# Designing a minibinder for a winged helix-turn-helix regulator

The starting design is a helical minibinder of 74 residues, set against a winged helix-turn-helix transcriptional regulator from the Bacteroidota/Chlorobiota group.

Target: MRIFAKTDVEMDNVELNAKKLEQLASRLKAIAHPVRIAIIEMLSNDSRLSVTEIYQLLDIEQAAASHHLNIMKNKGILESRREGKKIFYSLQNESLSEIIQCVNKCKD

Starting binder: MSEREAVRELARIIAESPFFSRELREAGRFLARRYSRRHRSGFSRRERRLARRFIRFLGRLDPAAREILERLLQ

Binder L10, I13, I14, F57, L58 and L61 cover a hydrophobic patch around target L24 and L28, while the loop carrying F19 and F20 reaches target A32. Salt bridges join binder E9, R60 and D62 to target K29, E98 and R27, respectively.

All structures and binding effects here come from computation, not experiment. Every replacement is in the binder, and each trial modifies the current lead, initially the starting design.

## 1. Positions 17 and 57

What follows from S to Y at position 17 and F to Y at position 57?

The pair is predicted to weaken binding greatly. Y17 hydrogen-bonds to the backbone of target I31, but Y57 leaves target L28 and I99, keeping only C102. Its hydroxyl may suit that nonpolar site poorly. The binder loop also loses backbone bonds to target C102 and N104.

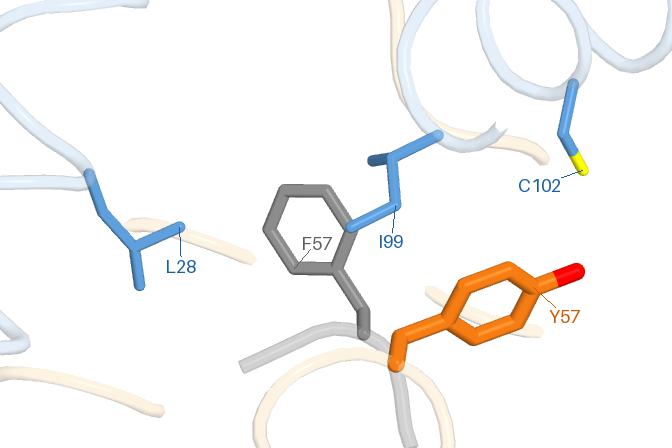
F to Y at position 57 beside target L28, I99 and C102, with the old side chain gray, the new orange and target residues blue. The close-ups each come from a single predicted structure, whose polar contacts are dashed; only those that persist from model to model count as bonds in the text.

## 2. Positions 13, 24 and 57

How does I to A at position 13 fare with L to I at position 24 and F to Y at position 57?

Predicted binding weakens sharply, and the binder cannot be placed reliably. Alanine may be too short to replace I13 against target A25, L28 and K29, but the replacements' effects cannot be separated.

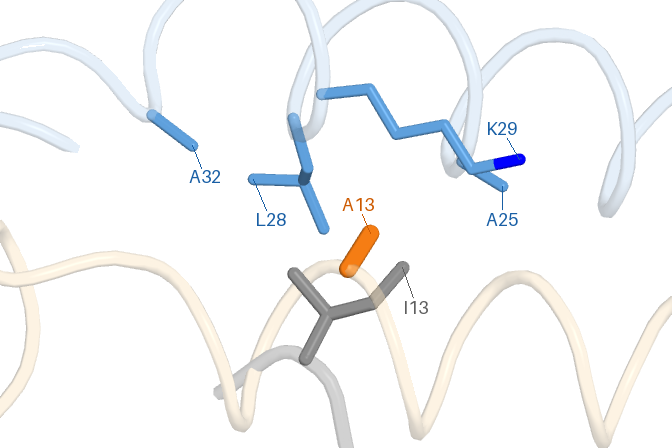
I to A at position 13, with target A25, L28, K29 and A32.

## 3. Positions 1 and 13

What about M to Y at position 1 and I to E at position 13?

They are predicted to weaken binding. Y1 lacks the backbone bond M1 makes to target E22. E13 pairs with target K29, but binder E9 loses that partner, so one salt bridge merely replaces another while a charge arrives beside target L28.

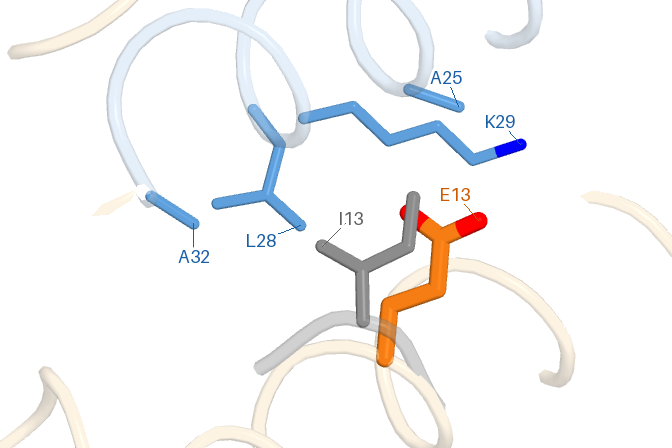
I to E at position 13, near target A25, L28 and K29.

## 4. Positions 60, 68 and 71

What comes of R to M at position 60, I to Q at position 68 and R to N at position 71?

Binding is predicted to weaken. M60 exchanges the salt bridge to target E98 for contact with I99 and C102. Q68 abandons target N17, K20 and L21, a plausible cost, while position 71 has little contact to lose.

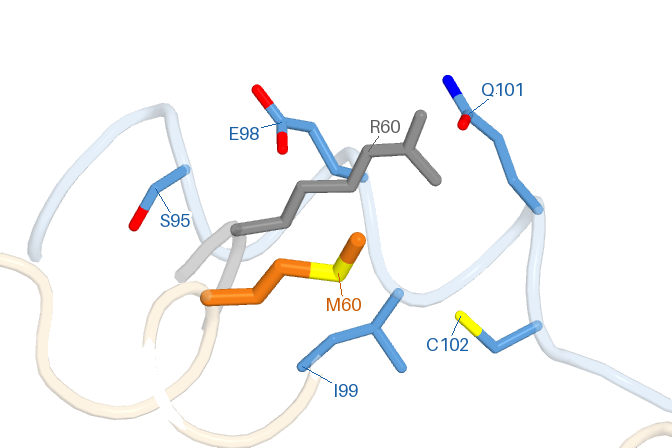
R to M at position 60, beside target E98, I99 and C102.

## 5. Positions 10 and 64

How do L to M at position 10 and A to E at position 64 perform?

They are predicted to strengthen binding, and this design becomes the current lead. The longer, flexible M10 keeps target L24 and A25 and also reaches L28. E64 only grazes target K20, though their opposite charges may help.

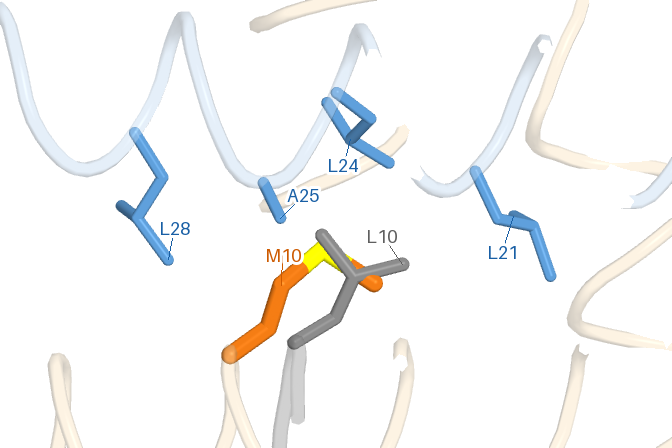
L to M at position 10, among target L21, L24, A25 and L28.

## 6. Positions 3 and 53

What is the effect of E to S at position 3 and R to Q at position 53?

Predicted binding is essentially unchanged, so the current lead stays. S3 only brushes target N17, A18 and L21, which E3 rests against, and position 53 remains off the interface. A new salt bridge from binder E64 to target K20 may compensate.

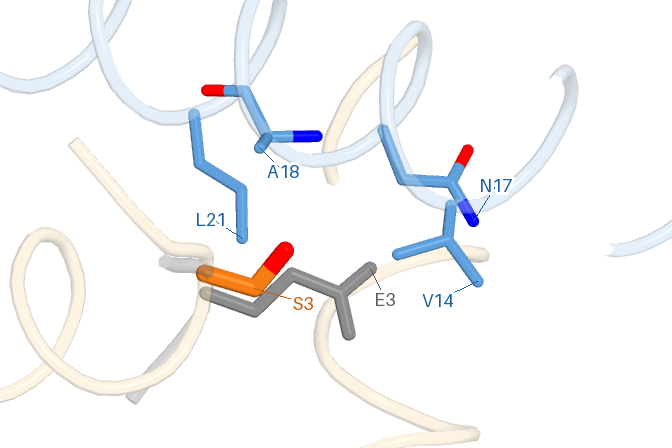
E to S at position 3, facing target N17, A18 and L21.

## 7. Positions 3 and 20

Where do E to D at position 3 and F to Y at position 20 lead?

A large weakening of binding is predicted. D3 leaves target N17 but hydrogen-bonds to the A18 backbone. Y20 merely skims target L28 and V103, where F20 sits firmly, suggesting that the hydroxyl disturbs the fit.

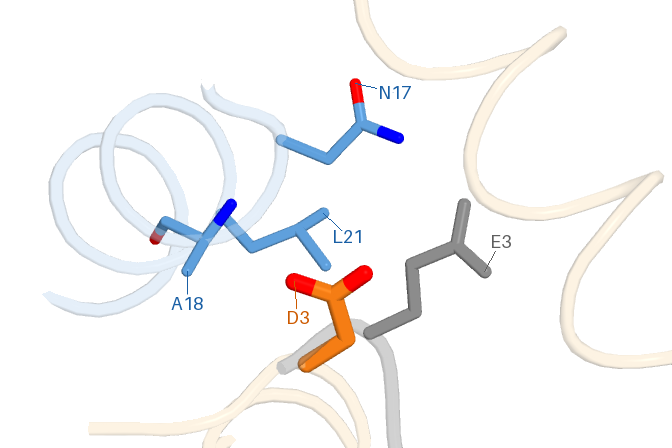
E to D at position 3, with target N17, A18 and L21.

## 8. Positions 3, 57 and 69

What happens with E to L at position 3, F to D at position 57 and L to S at position 69?

The set is predicted to weaken binding severely, leaving no dependable binding arrangement. Likely costs are a charge replacing the ring against target L28, I99 and C102, and a small polar residue replacing leucine against target L21.

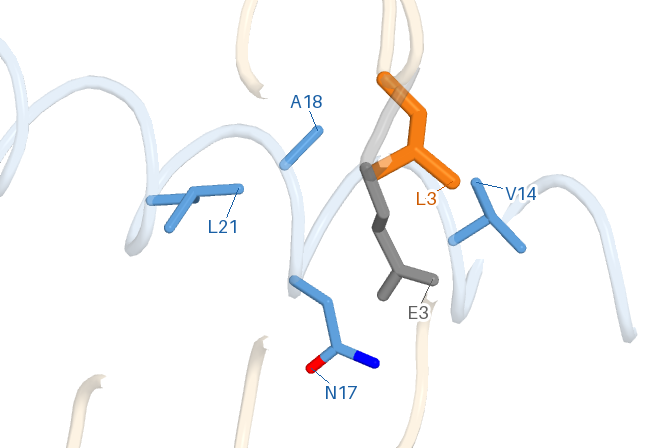
E to L at position 3, near target V14, N17, A18 and L21.

## 9. Positions 7, 10 and 60

How does the binder take V to M at position 7, M to T at position 10 and R to M at position 60?

Modelled binding weakens greatly. M7 finds no lasting partner, and M60 again trades its salt bridge for contact with target I99. The short T10 loses target L24 and scarcely reaches A25 or L28, probably leaving the patch underfilled.

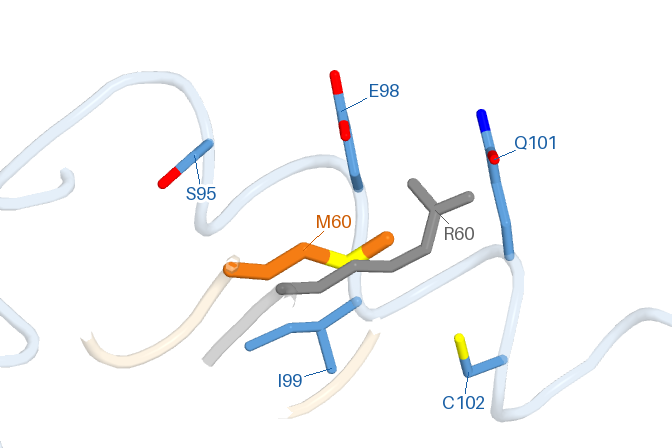
R to M at position 60, alongside target S95, E98 and I99.

## 10. Positions 1 and 61

What results from M to F at position 1 and L to N at position 61?

Together they are predicted to weaken binding drastically. F1 loses target E22. N61 hydrogen-bonds to target E98 but gives up L24, R27, L28, I31 and I99. One polar bond probably cannot repay so much lost burial.

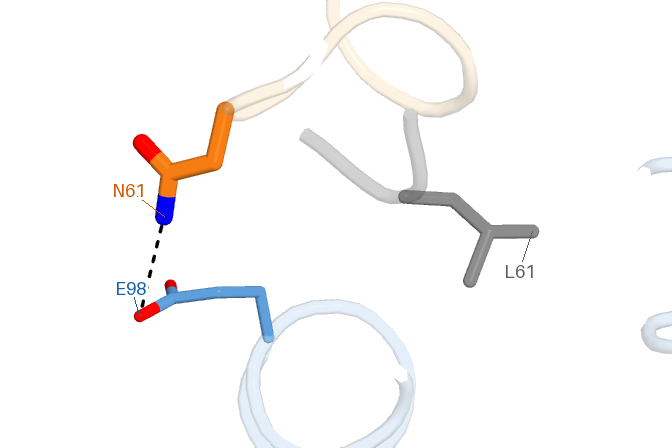
L to N at position 61 near target E98, with the old binder laid onto the new pose.

## 11. Positions 17, 22 and 60

What do S to T at position 17, R to P at position 22 and R to L at position 60 do?

They are predicted to strengthen binding and enter the current lead. T17 settles against target A32, and L60 adds target I99. These nonpolar contacts may outweigh the lost salt bridge to target E98 and P22's departure from target D108. M60 also reaches I99 in designs predicted to bind less well, so that contact guarantees nothing.

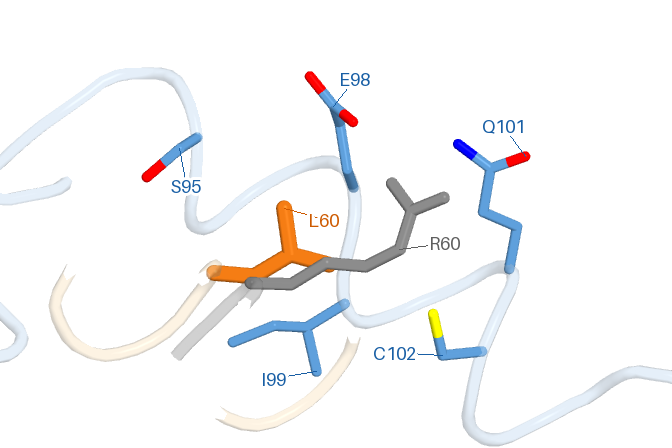
R to L at position 60, beside target S95, E98 and I99.

## 12. Positions 9, 20 and 23

What changes with E to Q at position 9, F to I at position 20 and E to D at position 23?

Predicted binding holds about level, and the current lead stands. Q9 loses the salt bridge to target K29, I20 withdraws from target L28 and A32, and D23 has no stable partner. The contacts do not explain why these losses are tolerated.

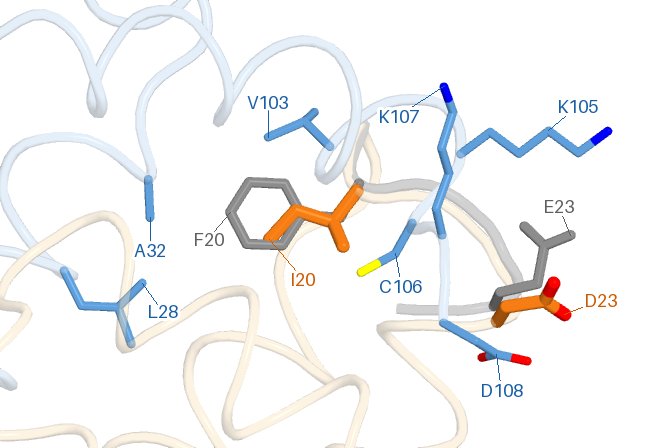
F to I at position 20 and E to D at position 23, with target L28, A32, V103 and C106.

## 13. Positions 6, 19 and 59

How do A to L at position 6, F to I at position 19 and G to A at position 59 fare?

Binding is predicted to strengthen, and all three join the current lead. L6 extends beyond target L21 to A18 and E22. I19 trades target A32, H33 and P34 for V103, retaining I37. A59 stays off the target but may steady its own helix. None can be credited alone.

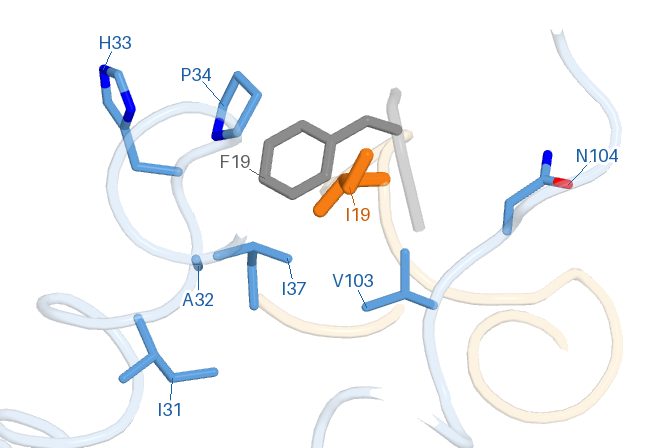
F to I at position 19, near target P34, I37, V103 and N104.

## 14. Positions 3, 68 and 69

What follows from E to F at position 3, I to V at position 68 and L to I at position 69?

They are predicted to weaken binding. F3 cannot keep E3's hydrogen bond to target N17, and the shorter V68 loses target K20 and L21. I69 adds target L24, apparently too little to compensate.

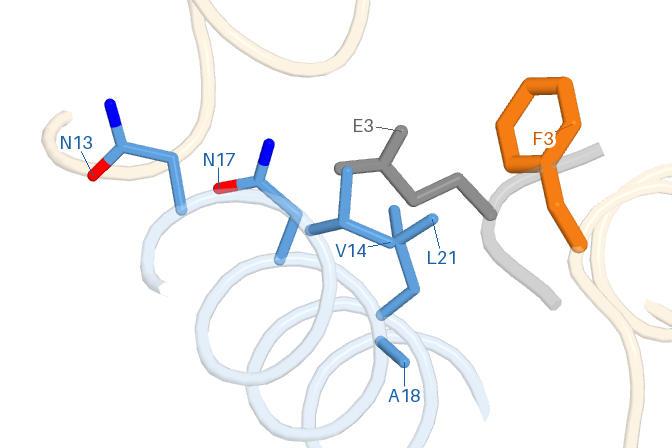
E to F at position 3, facing target V14, N17 and L21.

## 15. Positions 60 and 61

What about L to Y at position 60 and L to F at position 61?

The prediction is weaker binding. Both rings keep the leucines' partners, with Y60 adding a backbone bond to target S95 and F61 leaning further onto target R27. However, binder L58 loses target L28, hinting at crowding.

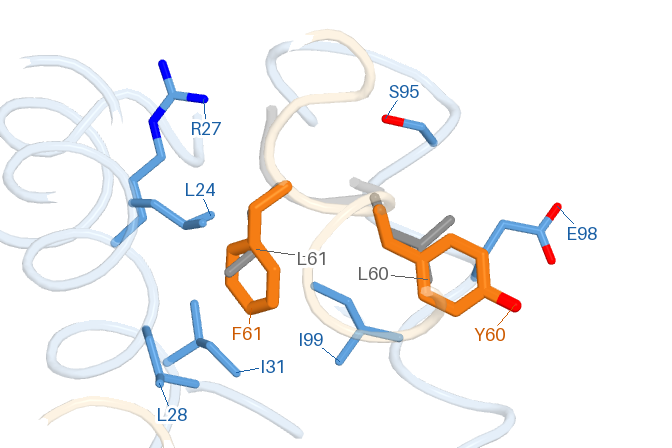
L to Y at position 60 and L to F at position 61, with target R27, L28, E98 and I99.

## 16. Positions 13, 61 and 68

What comes of I to W at position 13, L to Y at position 61 and I to R at position 68?

They are predicted to weaken binding greatly, and no trustworthy placement emerges. The large rings may crowd target L28, while R68 could repel target K20.

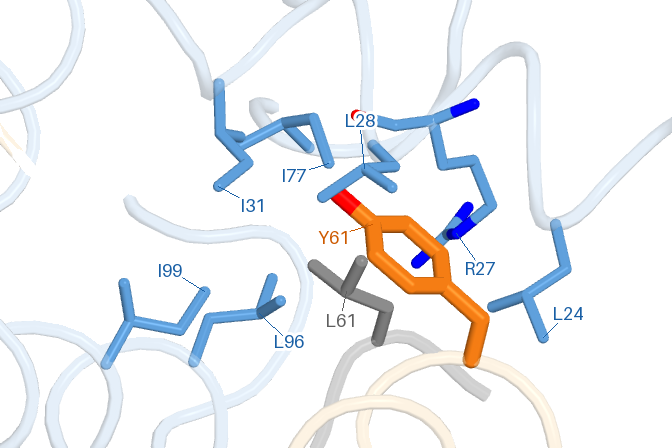
L to Y at position 61 near target L24, L28, I31 and I99, with the variant laid onto the earlier pose.

## What this target wants

The best design comes from trial 13 and retains the replacements from trials 5 and 11. It is predicted to bind far more strongly than the start, with a confidently modelled interface.

Final binder: MSERELVREMARIIAETPIFSPELREAGRFLARRYSRRHRSGFSRRERRLARRFIRFLALLDPEAREILERLLQ

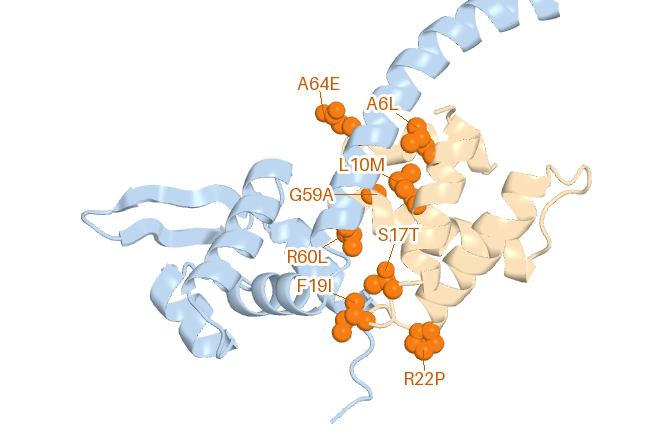
The final complex, with the target pale blue, the binder pale orange and changed side chains as orange spheres.

The predictions favor close-fitting nonpolar side chains around target L24, L28 and I99: binder M10, I13, I14, F57, L58, L60 and L61. They likewise favor binder L6, I68 and L69 over target L21, and a loop with T17 against target A32 and I19 against target I37 and V103.

The edges look more tolerant. Binder E9 pairs with target K29, and D62 and E64 with target K20, yet designs carrying S3, Q9 or I20 hold their predicted binding.

Since replacements come in groups, individual preferences remain inferences. The predictions argue against polar or charged groups at binder positions 13, 57, 61 and 68, shortening at 10, 13 or 68, and bulky rings at 13, 60 or 61.